User: What surface does this minibinder cover on its target, a DUF5071 domain-containing protein from Chitinophaga?

Target: MKRYLPKQKLDMEAVEYLQTCNFADIRQDVPALLEWLQDLNWMVGDGIGDYLRPHVNEIKEDILPILLSDDDQWKYGIVICLLYTTTVKLDEAYLPVLQRMAADPVGEEKDWELDEWAEKILRKQV

Starting binder: GSKIEIEVDLKDEDTGEVVAKGKVVEEDGETYVEFTFNGETYRLPLSDFILDKPADQISENQQLYLRFLVKRALKKSGDEFRNLDVEIRVTKLN

This is the structural model for those sequences.
């Protein structure tokens, strides 16, 4: 197990170590890091979000499948920790799913307010 | 005990006026929002929120999530709460 991968939801030592890592060295483990955004009760998720937030376009191939899935809680974590809060202009690949969520929320997306958050993200891309 | 106190303001969605004040409390490993509205005391479970102990901080993202969970609990509790907005206030204790 890599030192920057949390062993459990309170493993803040791993999260602190992650902040010191070069992105290229941890890129292969981004899918494992994104799993910690499934529940924002998990304290490690904030630090993982802080680390990944500048890299949202570099990791779009790991993020997009989550946004296209039926795991609406995980989508919420991704949106809150990464896509809304990033200062990076989002890659155009994100626009179709965000536009769909804003205009035509499905499943539990509206209950998670994902239509409202997607609209806010899209407004920031202008 | 906790090193922070987490309070909530329940606001009229249309006017922004605070119509109730409450706090987030923990009892027997369960988290609740407690407030008084029109003379009645309410205690609504926030079963998806666990504040790790000892709590000495809560992040901005966790506050957004908590706001969402309180809003969801209000909507589930009754029609009188369905259109209330929620503001989270965190106070550090000594």

Advisor: It covers a patch of helices and loops. A binder loop lies near the target's L10, N41 and D46, while the binder's first helix meets the target's Y76, I80, W112 and E113. All structures and binding effects here are computed, with no binder made or tested.

User: What happens with L to F at position 64, R to L at 67 and F to M at 68?

Advisor: This mutant scores below the starting design, which remains the template. Binder F68 sits against the target's D111, W112 and E113, so losing its ring may matter, but the mutant's placement is too uncertain to tell.

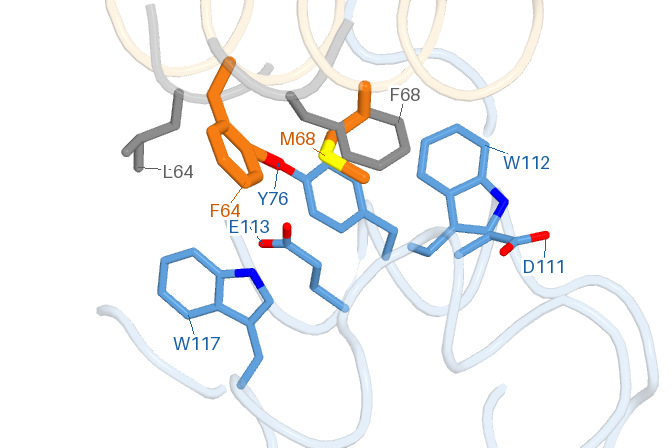
Replacements at binder positions 64 and 68 near target Y76, W112 and W117, with old side chains gray, new ones orange and target residues blue. Throughout, dashed lines are the polar contacts of just the one model drawn; only those that persist from model to model count as bonds in the text.

User: And F to S at position 49 with Q to Y at 57?

Advisor: The pair is predicted to boost binding and becomes the template. Position 49 grazes target N41 before and after, the new tyrosine brushes target M43, and binder D48 loses a backbone hydrogen bond. These contacts don't explain the gain.

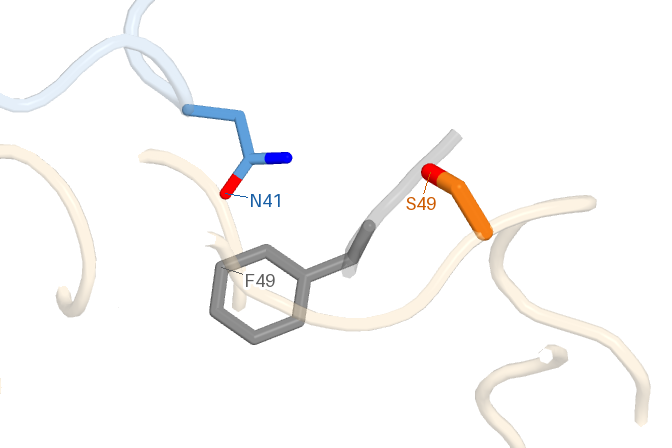
F to S at position 49 beside target N41, with the old binder overlaid on the new pose.

User: How about L to F at position 51 and R to Y at 67?

Advisor: That is a poorer predicted binder. The phenylalanine rests more fully on target N41, and hydrogen bonds appear elsewhere. Position 67, however, loses its light touch on target E113, whose negative charge may suit arginine better.

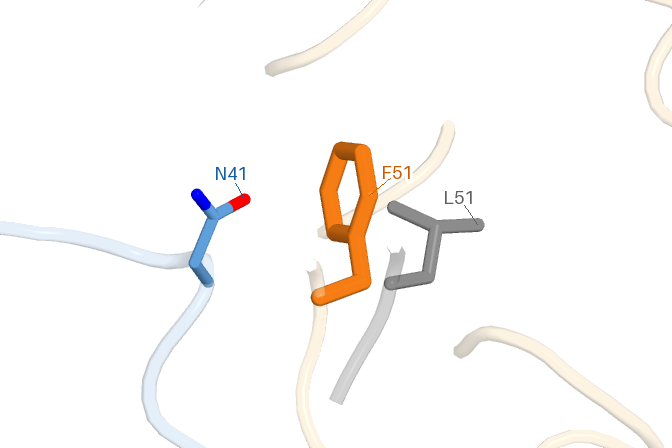
L to F at position 51 beside target N41.

User: What of L to Y at position 51, K to F at 71 and K to R at 75?

Advisor: Predicted affinity is far lower, with no reliable docking. Phenylalanine cannot reproduce the salt bridge from binder K71 to target E113, one plausible cause.

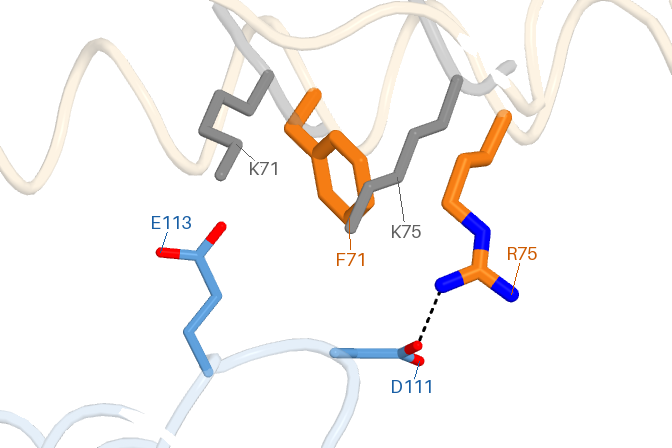
Replacements at positions 71 and 75 near target D111 and E113.

User: Suppose the loop takes I to A at position 50, P to V at 54 and Y to M at 57?

Advisor: It is inferior by the score. Alanine skims target N41 as isoleucine does, but positions 54 and 57 both let go of target M43, suggesting that covering this nonpolar side chain helps.

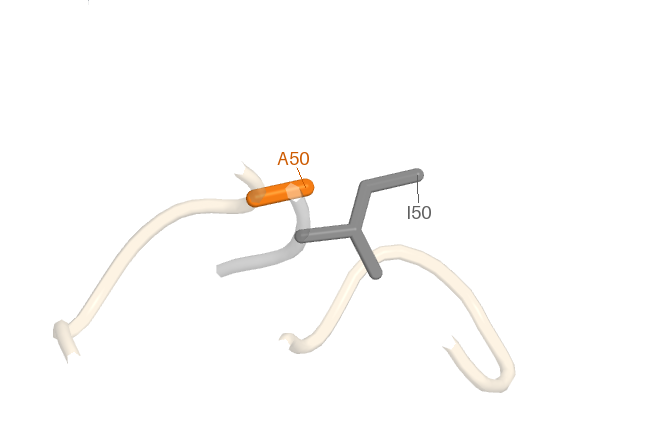
I to A at position 50, with no target residue near enough to draw.

User: What about D to W at position 52 and Q to V at 62?

Advisor: The mutant scores far below the template and has no dependable placement. Binder D52 lies against target K9 and L10, pairing with the lysine's charge, and a bulky tryptophan may not fit there.

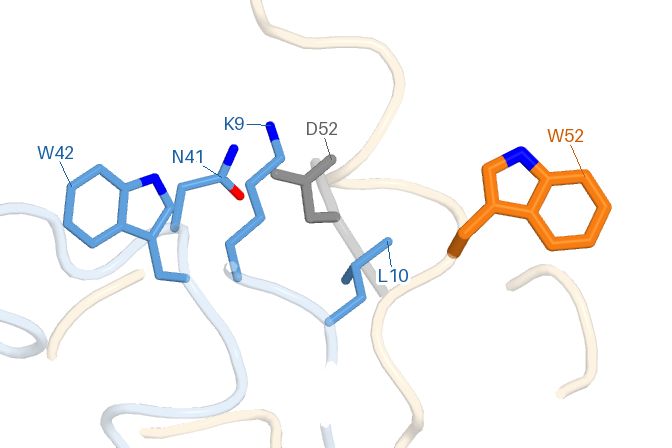
D to W at position 52, overlaid on the template's pose near target K9, L10, N41 and W42.

User: And L to Q at position 51, F to Y at 68 and K to N at 71?

Advisor: These are predicted to diminish binding. Position 51 gains a backbone hydrogen bond to target N41, but the tyrosine keeps only W112 of the ring's target partners, and the salt bridge to target E113 becomes a hydrogen bond. Binder D48 also nears the like-charged target D39.

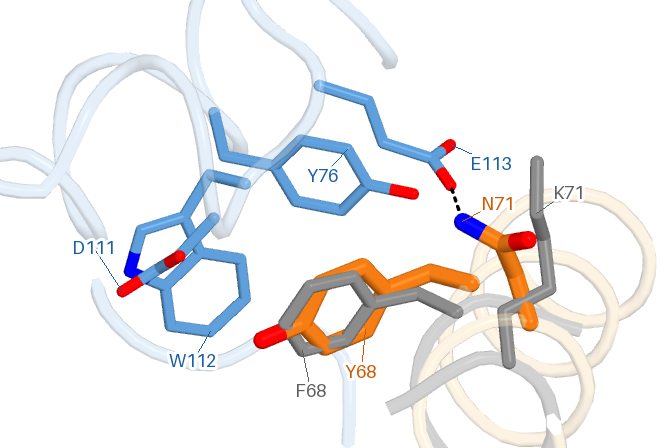
Replacements at positions 68 and 71 near target Y76, D111, W112 and E113.

User: How do I to T at position 50, L to Y at 51 and S to A at 59 fare?

Advisor: They give a much poorer predicted binder, whose position is unresolved. Alanine lacks the hydroxyl with which binder S59 bonds to target D46, though the other replacements may share the blame.

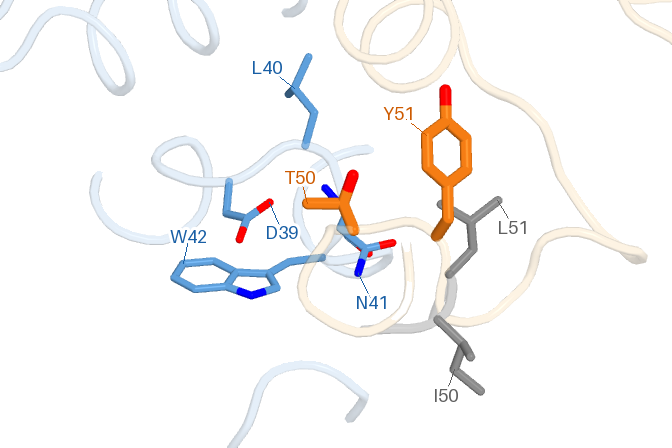
Replacements at positions 50 and 51, overlaid on the template's pose near target D39, L40, N41 and W42.

User: What about I to D at position 50, K to E at 53 and K to L at 71?

Advisor: Predicted affinity is much lower, and the docking is uncertain. Leucine cannot form the salt bridge to target E113, and added negative charge may be unwelcome on this acidic patch.

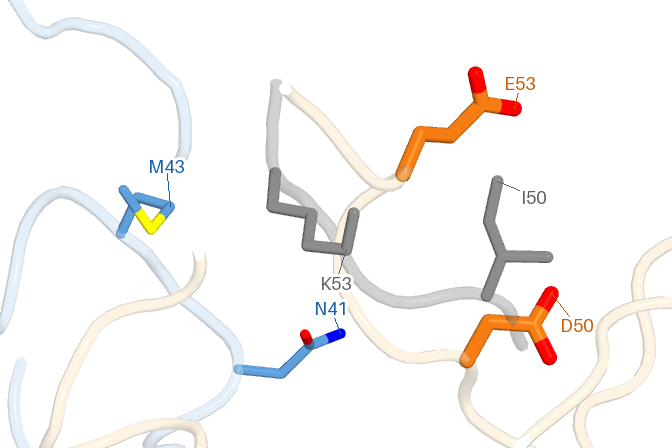
Replacements at positions 50 and 53, overlaid on the template's pose near target N41 and M43.

User: And D to N at position 52, Y to L at 65 and K to Q at 71?

Advisor: This mutant is far inferior by the score, without a trustworthy pose. It removes the charges that pair with target K9 and E113, plus the ring lying on target L40 and Y76. Any of these could matter.

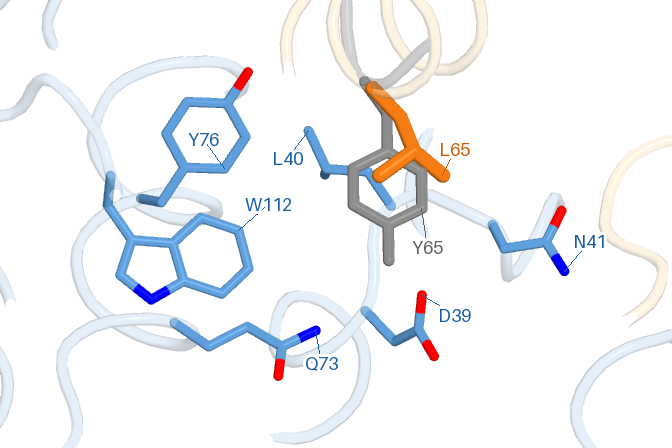
Y to L at position 65, overlaid on the template's pose near target L40, Y76 and W112.

User: What do I to L at position 50 and L to A at 51 do?

Advisor: They are predicted to diminish binding greatly, leaving no clear placement. Both original residues only graze target N41, so contacts offer little explanation; perhaps they support the loop's shape.

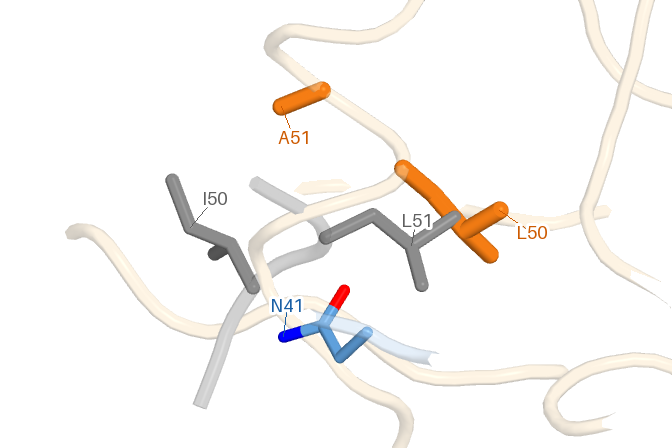
Replacements at positions 50 and 51, overlaid on the template's pose beside target N41.

User: How about D to E at position 52, N to D at 61 and R to M at 67?

Advisor: The result scores far below the template, and its docking is unreliable. Binder N61 hydrogen-bonds to target D46 and rests on I80; an aspartate there would probably repel D46.

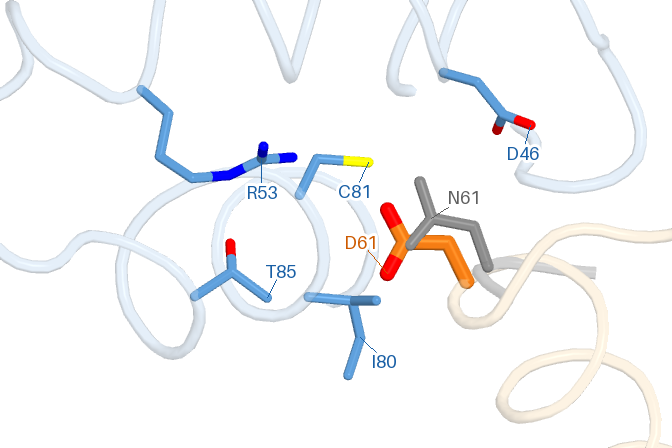
N to D at position 61, overlaid on the template's pose near target D46, R53 and I80.

User: And L to T at position 51 with F to L at 68?

Advisor: Predicted binding is about level, so the template stays. Threonine leaves target N41, while leucine keeps target Y76 and W112 and trades D111 for E113. Position 68 apparently needs no ring.

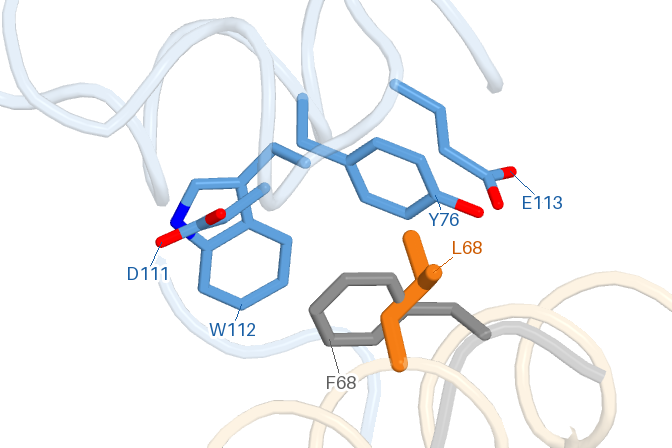
F to L at position 68 near target Y76, D111, W112 and E113.

User: What about D to Q at position 52, N to L at 61 and F to V at 68?

Advisor: This is a far better predicted binder and the new template. Glutamine stays on target K9 and L10 without the salt bridge, leucine exchanges target D46 and I80 for C81, and valine meets target Y76, W112 and E113. Binder Y65 gains hydrogen bonds to target D39 and Q73. The smaller valine may let the helix settle better, but no replacement can be credited alone.

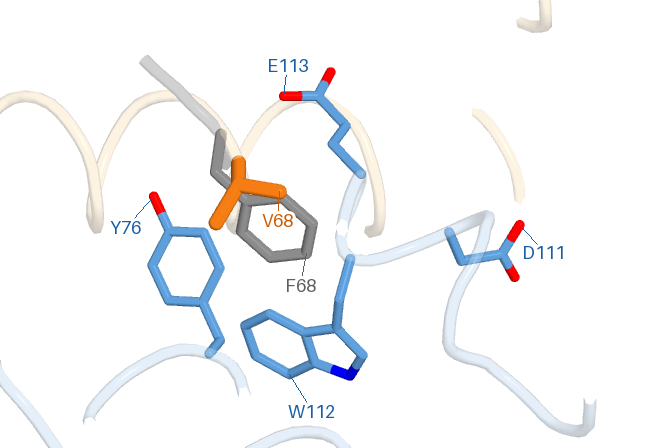
F to V at position 68 near target Y76, D111, W112 and E113.

User: What follows from L to K at position 61, L to M at 64 and R to Q at 72?

Advisor: Predicted affinity is far lower. The lysine approaches the target's positive R53, methionine lacks the leucine's backbone hydrogen bond to target Y76, and glutamine forfeits a salt bridge to target E108. Charge plausibly accounts for part of the drop.

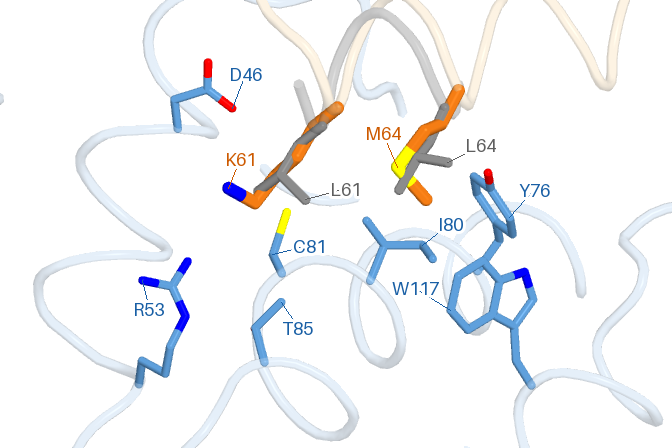
Replacements at positions 61 and 64 near target R53, Y76, I80, C81 and W117.

User: And I to V at position 50, L to N at 61 and Y to F at 65?

Advisor: This mutant is superior by the score and takes over as template. Valine touches target N41 more lightly, while asparagine regains target D46 and I80. Phenylalanine loses the tyrosine's hydrogen bonds but still nestles among target L40, Y76 and W112. Binder S49 now bonds to target D39 and N41, perhaps compensating.

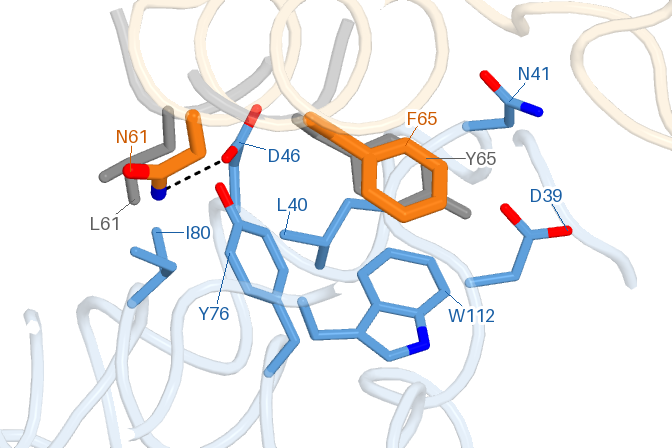
Replacements at positions 61 and 65 near target D39, L40, D46, Y76, I80 and W112.

User: What about Q to N at position 52, P to V at 54 and R to N at 72?

Advisor: It scores below the template. Position 52 loses target L10 and a backbone hydrogen bond with N41, and position 72 loses target E108 and W112, while valine keeps target M43. The shorter asparagines probably lack the reach.

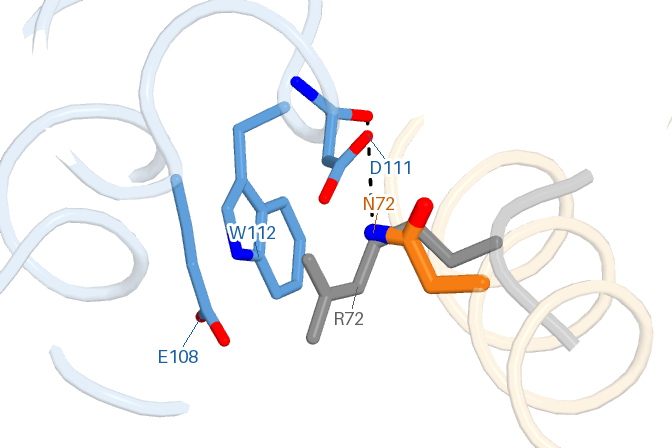
R to N at position 72 near target E108, D111 and W112.

User: Which design is best overall, and what does this target want?

Advisor: The best carries S49, V50, Q52, Y57, F65 and V68, with N61 restored. It scores far above the start, with a confidently modelled interface.

Best binder: GSKIEIEVDLKDEDTGEVVAKGKVVEEDGETYVEFTFNGETYRLPLSDSVLQKPADYISENQQLFLRVLVKRALKKSGDEFRNLDVEIRVTKLN

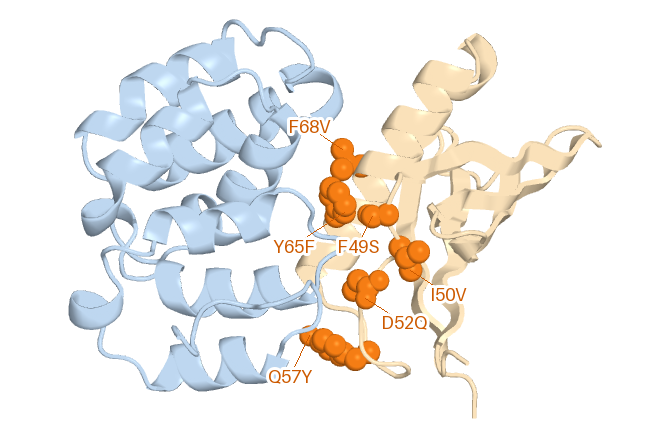
The final complex, with the target pale blue, the binder pale orange and side chains differing from the start as orange spheres.

The predictions favor a nonpolar helix face, with binder L64, an aromatic ring at 65, a compact residue at 68 and L69 covering target L40, Y76, I80, W112 and W117. Beside it, positive R67, K71 and R72 pair with target E113 and E108. Small polar S49, S59 and N61 bond to target D39, N41 and D46, while L51, Q52 and P54 rest on target N41, L10 and M43.

They argue against a charge at binder position 61, neutralizing 71 or 72, and bulky rings at 51 or 52. Because the replacements all come in groups, each of these preferences is an inference.